# Minibinder mutations against an antibiotic biosynthesis monooxygenase

The target is an antibiotic biosynthesis monooxygenase from a Rhodospirillaceae bacterium.

Target sequence: MQAAIATLTAKEGAVDDLLAVGQEMAAAVNANEPGCLSYEVFKGEEANTIVFVERYENEAATEAHRNSDHFKTIGARMGPFMAARPAVLRLSDE

Starting binder: MKLSDEEIKELIRKAAEYVRENGEVDDELMKKIALAKDGSPDDFKYYFIIQAAAAEGDVDEALEAYKKA

A model of the two together, with the target as the first chain:
Amino acid sequence: MQAAIATLTAKEGAVDDLLAVGQEMAAAVNANEPGCLSYEVFKGEEANTIVFVERYENEAATEAHRNSDHFKTIGARMGPFMAARPAVLRLSDE
Amino acid sequence: MKLSDEEIKELIRKAAEYVRENGEVDDELMKKIALAKDGSPDDFKYYFIIQAAAAEGDVDEALEAYKKA
Repeated sequence: MQAAIATLTAKEGAVDDLLAVGQEMAAAVNANEPGCLSYEVFKGEEANTIVFVERYENEAATEAHRNSDHFKTIGARMGPFMAARPAVLRLSDE
Repeated sequence: MKLSDEEIKELIRKAAEYVRENGEVDDELMKKIALAKDGSPDDFKYYFIIQAAAAEGDVDEALEAYKKA
């Protein structure tokens, strides 16, 4: 099993917009990625952050997420709301 | 400055290779790609396009996503 914790920092005043697009991403992942065990988005404790908590069956499922059409297209829609590139913590039980 | 499709594909290819070798997106290459299209280095939509290209190596799909973004 692999997991990721991705923290995205929104521009001033944009955290609700960023969260809304992140929720669209979660919906697309849950509908289209059978190897994704869970994909959830939250507001972070720090101001202007959202946090994705992601779990994948294996490495192939993790790569399938990053190469998906929805990752590219919905991800690009998050970009204008972001103040910095994502900070990603990658985890494995293997 | 306006770049050709082939020049943009080469930048995306370099950025994807950097991710495969180093585990993270190169900020200078990402800024170059953003400047080539939008004139702004602070647009982070290209992070996702570069990560996708690195995962599968399909530069043509990455370029199509770049043009739509």

All structures and binding effects here come from computation, not measurement.

## 1. Binder positions 44 and 55

Tyrosine in place of Phe44, with valine in place of Ala55, leaves predicted binding about as it is. On binder helix 3, either ring covers the target's Met82–Arg85 loop. Val55 keeps alanine's contact with target Arg66 and adds Glu63, without evident benefit. The starting design remains the parent.

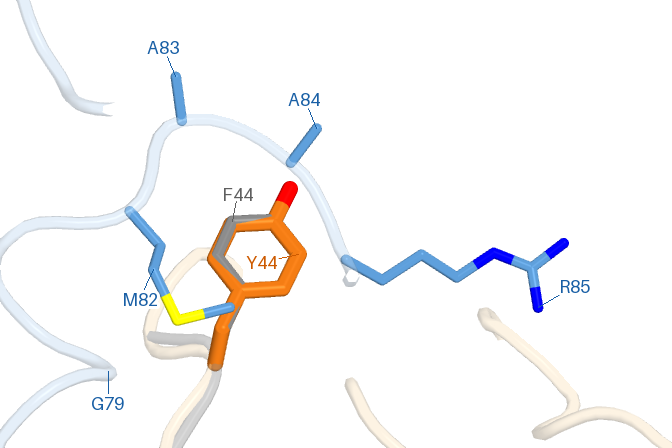
Tyrosine in place of Phe44 beside target Met82–Arg85, with the old side chain gray, the new one orange and target residues blue. Each close-up shows one of several predicted models, with close polar atoms joined by dashes; only those that persist from model to model count as bonds in the text.

## 2. Binder positions 48 and 56

With proline in place of Phe48 and alanine in place of Glu56, the candidate is predicted to underperform the parent. It has no reliable docked structure. Phe48 normally rests against target Phe71, Gly75, Met78 and Met82, and Glu56 against target Asn67. Proline removes the aromatic ring and may also distort helix 3.

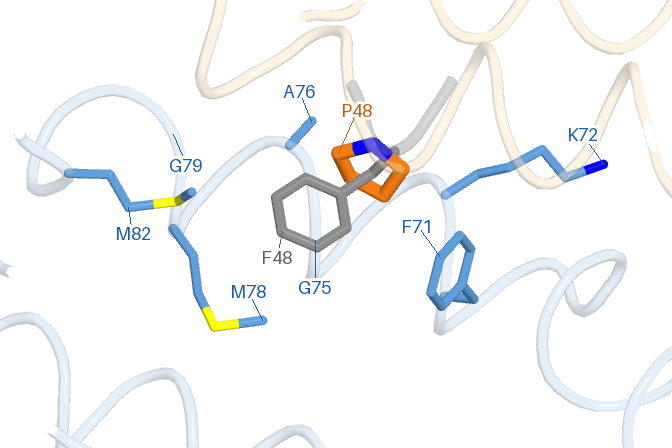
Proline in place of Phe48, overlaid on the parent's pose, near target Phe71, Gly75, Met78 and Met82.

## 3. Binder positions 24 and 56

Isoleucine in place of Glu24, with aspartate in place of Glu56, is a predicted setback. The binder's placement becomes uncertain. Isoleucine cannot form Glu24's salt bridge to target Arg85, and the shorter aspartate may fall short of target Asn67.

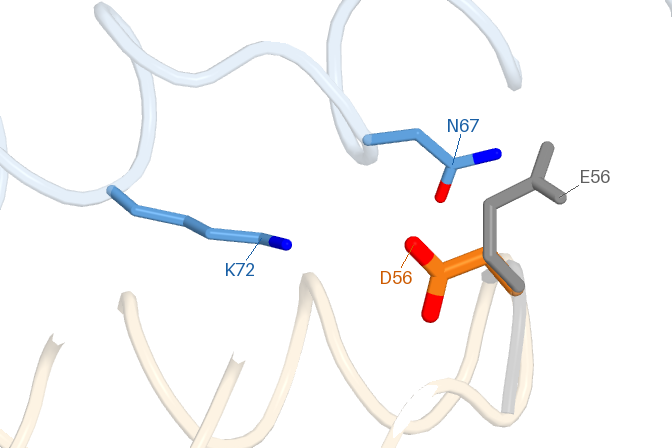
Aspartate in place of Glu56 near target Asn67 and Lys72.

## 4. Binder positions 24 and 56

For leucine in place of Glu24 and lysine in place of Glu56, predicted binding is down. Again no dependable complex emerges. Leucine removes an acid partner of target Arg85, while lysine reverses the charge beside target Asn67. Either loop mutation could be responsible.

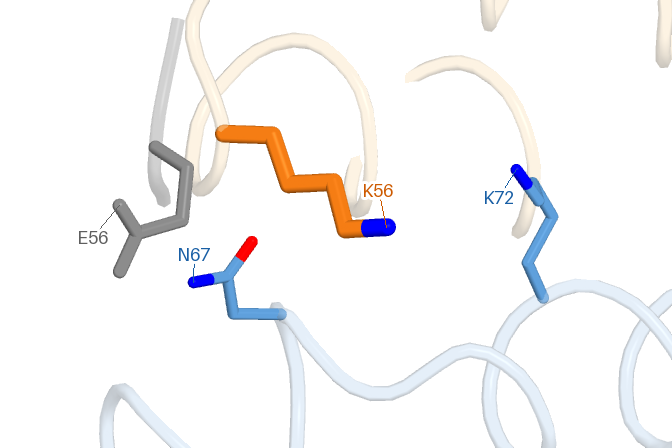
Lysine in place of Glu56 near target Asn67 and Lys72.

## 5. Binder positions 43 and 52

Given tryptophan in place of Asp43 and glycine in place of Ala52, the binder is expected to bind much more strongly. Asp43 only grazes target Gly79 and Pro80, whereas Trp43 lies against target Arg85, a favorable partner for an aromatic ring. Gly52 trades alanine's contact with target Lys72 for light touches on Arg66, Asn67 and Phe71. Binder Phe44 also reaches target Gly79.

Helix 3 may be settling closer, though the two contributions cannot be separated. This candidate becomes the parent.

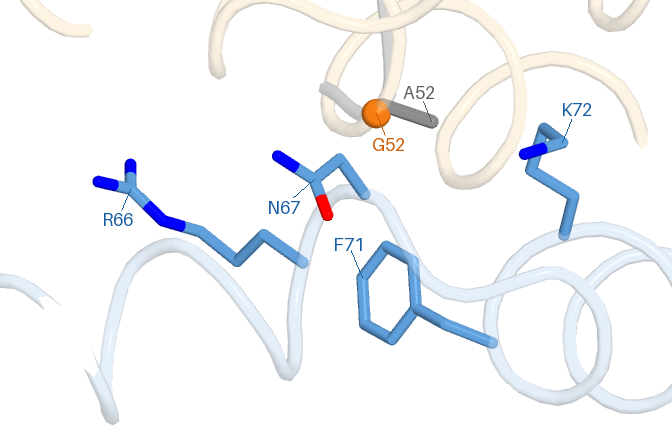
Glycine in place of Ala52 near target Arg66, Asn67, Phe71 and Lys72.

## 6. Binder positions 44 and 45

In this binder, tyrosine in place of Phe44 and serine in place of Lys45 hardly alter predicted binding. Both retain their contacts and add hydrogen bonds to the target backbone, Tyr44 at Ala83 and Ser45 at Ala76. These bonds may merely replace ones to water. The parent stays.

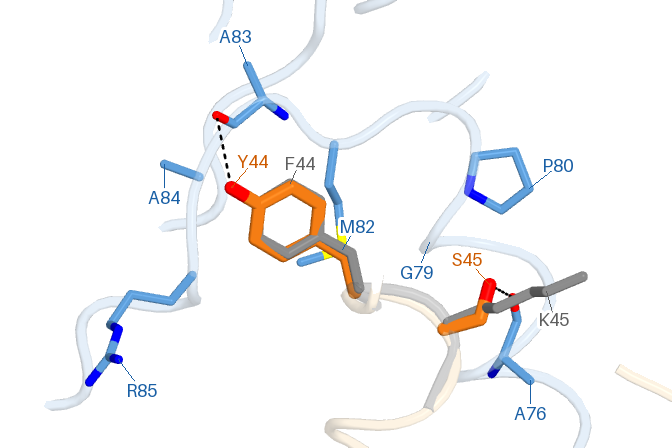
Tyrosine in place of Phe44 and serine in place of Lys45 near target Ala76 and Met82–Arg85.

## 7. Binder positions 48 and 62

Leucine in place of Phe48, with glutamine in place of Ala62, greatly weakens predicted binding. The docking is unresolved. Leucine is hydrophobic but may not fill the target's Phe71–Met82 patch as a flat ring does. On helix 4, glutamine adds bulk where alanine just brushes target Lys72.

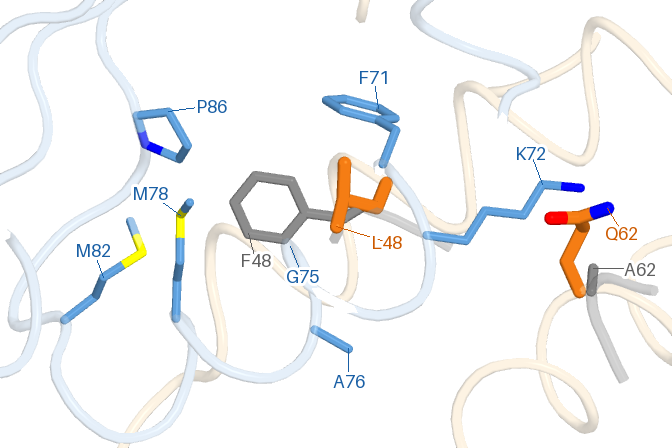
Leucine in place of Phe48 and glutamine in place of Ala62 near target Phe71, Lys72, Met78 and Met82.

## 8. Binder positions 47 and 69

With glutamate in place of Tyr47 and valine in place of Ala69, the candidate falls far below the parent in prediction. No trustworthy pose results. Tyr47 sits against target Pro86, and a charged side chain is probably a poor substitute for that ring. Terminal Ala69 only skims target Ala76.

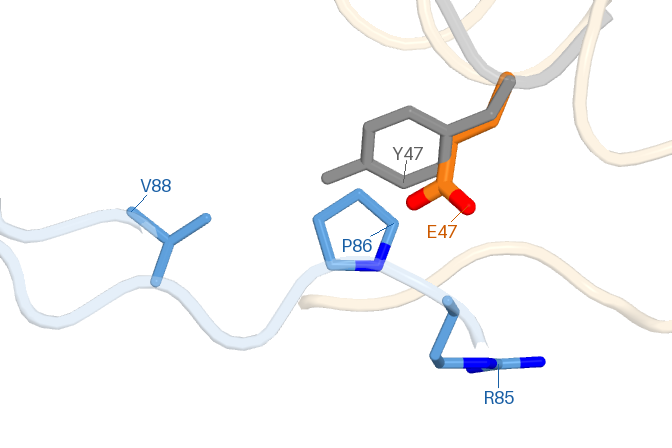
Glutamate in place of Tyr47 near target Arg85, Pro86 and Val88.

## 9. Binder positions 43 and 52

Glutamine in place of Trp43, with leucine in place of Gly52, is a large predicted setback. The complex cannot be modelled reliably. Glutamine gives up the ring against target Arg85, and leucine may crowd target Arg66, Asn67 and Phe71.

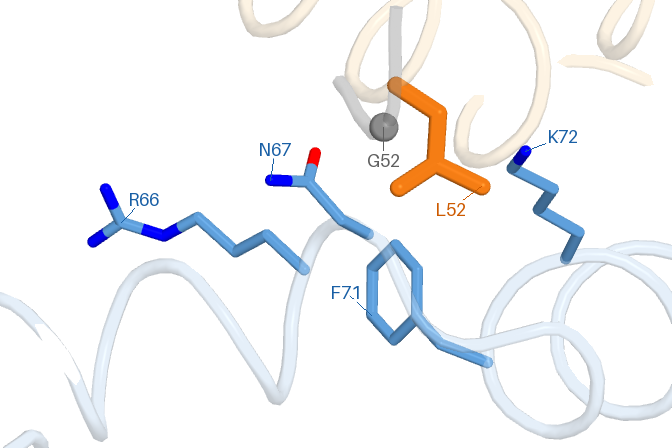
Leucine in place of Gly52 near target Arg66, Asn67 and Phe71.

## 10. Binder positions 48 and 66

For tyrosine in place of Phe48 and methionine in place of Tyr66, computed binding is down. Tyr48 keeps target Phe71, Gly75 and Met78 but loses Met82; its hydroxyl may suit this nonpolar patch poorly. Neither residue at binder position 66 touches the target consistently. Binder Glu61 gains a salt bridge to target Lys72, while binder Glu24 loses its own to target Arg85.

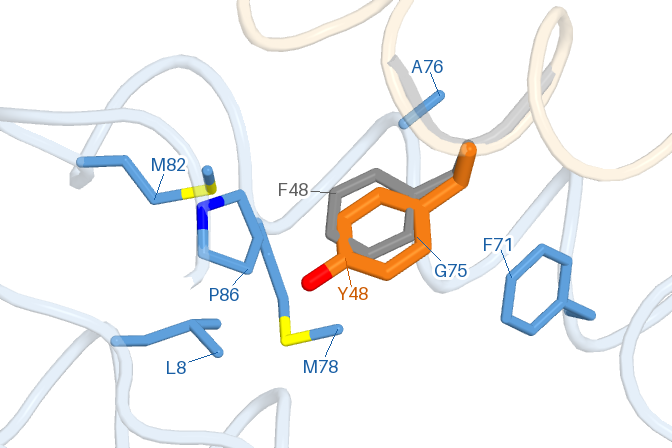
Tyrosine in place of Phe48 among target Leu8, Phe71, Met78 and Met82.

## 11. Binder positions 48 and 69

With tyrosine in place of Phe48 and methionine in place of Ala69, the binder is expected to bind far less strongly. Tyr48 retains all of phenylalanine's partners, and Met69 makes fuller contact with target Ala76. Target Lys72 gains a salt bridge from binder Glu61 but loses binder Ala65. These contacts do not explain so large a drop, though burying the hydroxyl may contribute.

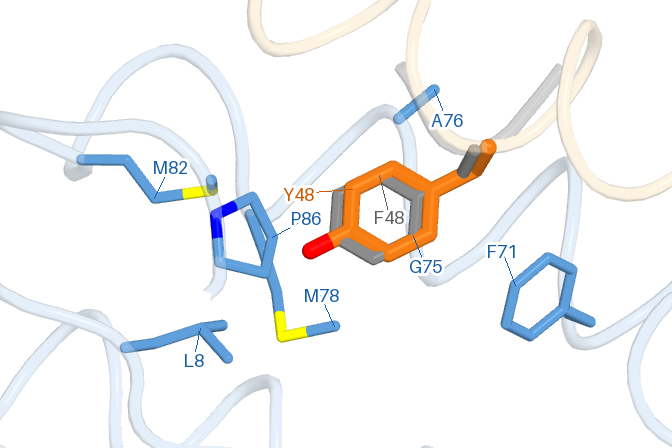
Tyrosine in place of Phe48 near target Phe71, Gly75, Met78 and Met82.

## 12. Binder positions 48 and 49

Histidine in place of Phe48 and methionine in place of Ile49 sharply reduce predicted binding. The smaller, more polar ring keeps target Phe71 and Gly75 but loses Met78 and Met82, the likely cost. Met49, like isoleucine, only grazes target Lys72. Binder Ala55 reaches target Glu63 and binder Glu61 pairs with target Lys72, without compensating.

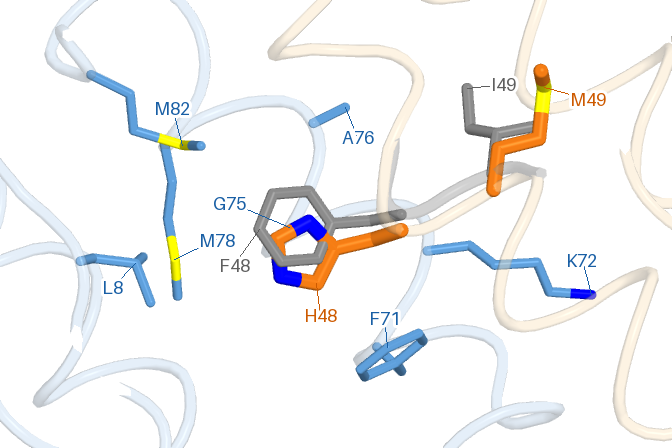
Histidine in place of Phe48 and methionine in place of Ile49 near target Phe71, Lys72, Met78 and Met82.

## 13. Binder positions 42 and 61

Glutamate in place of Asp42, with tyrosine in place of Glu61, greatly weakens modelled binding. Glu42 preserves the salt bridge to target Lys11. Tyr61 lies against target Asp69 and Lys72, where glutamate only brushes the lysine, but binder Phe44 loses target Gly79. The added bulk may shift the binder, though the contacts leave the large loss mostly unexplained.

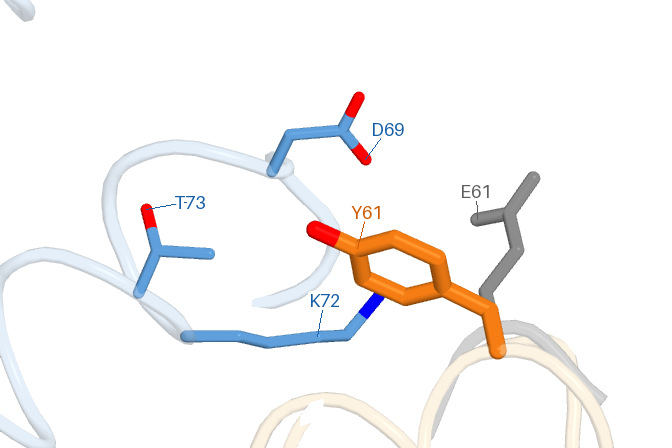
Tyrosine in place of Glu61 near target Asp69, Lys72 and Thr73.

## 14. Binder positions 27 and 52

With tryptophan in place of Asp27 and tyrosine in place of Gly52, the candidate is predicted to underperform the parent badly. Its position on the target is uncertain. Tryptophan removes helix 2's salt bridge to target Arg85, and tyrosine probably lacks room beside target Arg66, Asn67 and Phe71.

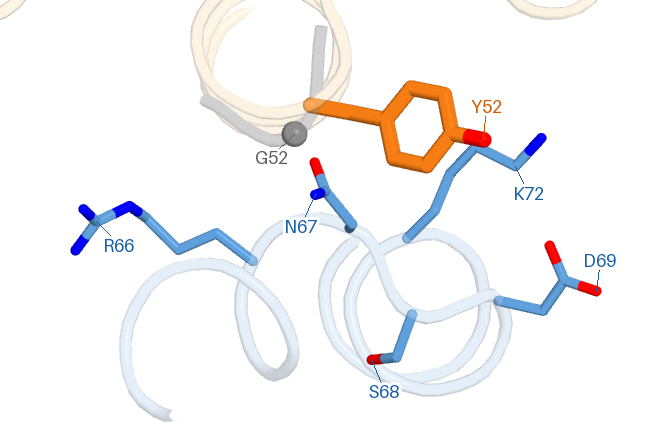
Tyrosine in place of Gly52 near target Arg66, Asn67 and Lys72.

## 15. Binder positions 45 and 51

Serine in place of Lys45, with glutamate in place of Gln51, is a predicted improvement. Ser45 again hydrogen-bonds to the backbone of target Ala76. Glu51 keeps glutamine's contact with target Phe71 and adds salt bridges to Arg66 and Arg90. Because Ser45 also appears in neutral candidate 6, the new charge is the likelier cause, although it is never tested alone. Both mutations pass into the new parent.

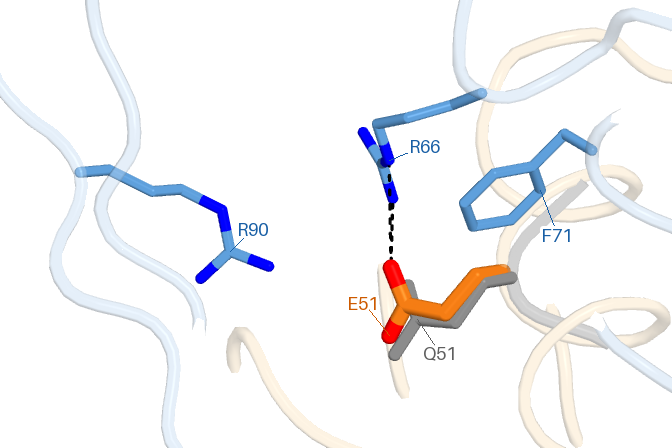
Glutamate in place of Gln51 near target Arg66, Phe71 and Arg90.

## 16. Binder positions 24 and 55

For arginine in place of Glu24 and proline in place of Ala55, predicted binding is down. Pro55 keeps the backbone hydrogen bond to target Asn67 and extends its contacts from target Arg66 to Glu63 and Asn67. Arg24, however, replaces a salt bridge with a like charge beside target Arg85, and repulsion plausibly dominates.

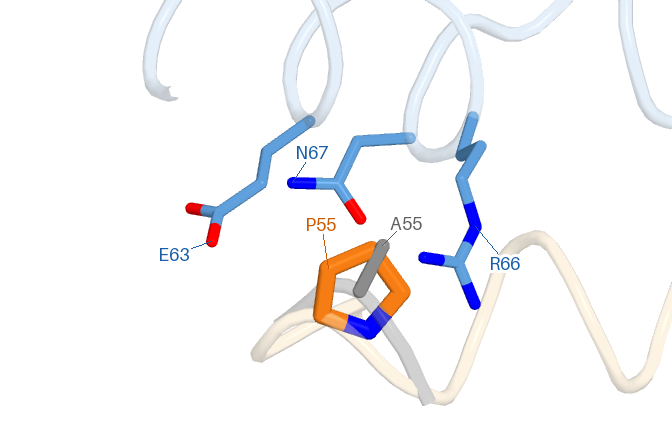
Proline in place of Ala55 near target Glu63, Arg66 and Asn67.

## 17. Binder positions 25 and 44

With isoleucine in place of Val25 and tyrosine in place of Phe44, the binder is expected to bind less strongly. Tyr44 keeps the ring's contacts. Ile25 loses valine's backbone hydrogen bond to target Arg85, and binder Glu24 loses its salt bridge there. Since Tyr44 appears in two neutral candidates, a loop disturbed by isoleucine is the likelier explanation.

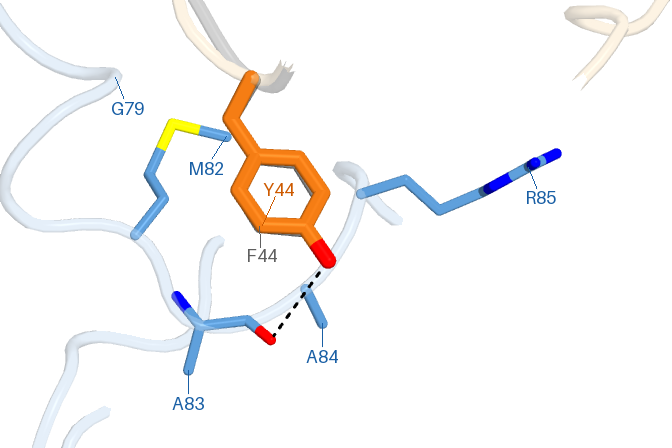
Tyrosine in place of Phe44 near target Gly79 and Met82–Arg85.

## The best design and what the target favors

Candidate 15 is best overall, carrying Trp43, Ser45, Glu51 and Gly52. It is predicted to bind far better than the starting design, with a confidently modelled interface.

Final binder: MKLSDEEIKELIRKAAEYVRENGEVDDELMKKIALAKDGSPDWFSYYFIIEGAAAEGDVDEALEAYKKA

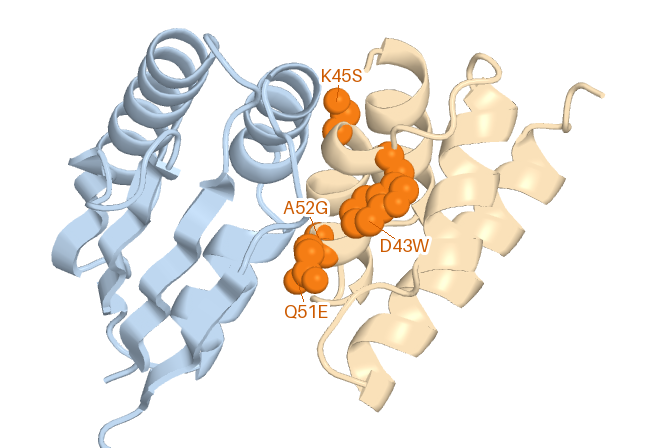
The whole final complex, with the target pale blue, the binder pale orange and side chains that differ from the start as orange spheres.

The predictions favor an aromatic face on binder helix 3: Phe48 against target Phe71, Gly75, Met78 and Met82, Tyr47 against Pro86, Trp43 against Arg85, and phenylalanine or tyrosine at 44 over the Met82–Arg85 loop. Small residues suit binder positions 45 and 52.

Around this face, the target's positive charges call for acids. Binder Glu24 and Asp27 pair with target Arg85, which also meets the backbone of binder Val25. Binder Asp42 pairs with target Lys11, and binder Glu51 with target Arg66 and Arg90.

Although every mutation is tested alongside another, the predictions argue against replacing binder Phe48, adding bulk at 52, or removing the acids near target Arg85. Extra contacts at the edge of the interface bring no evident gain.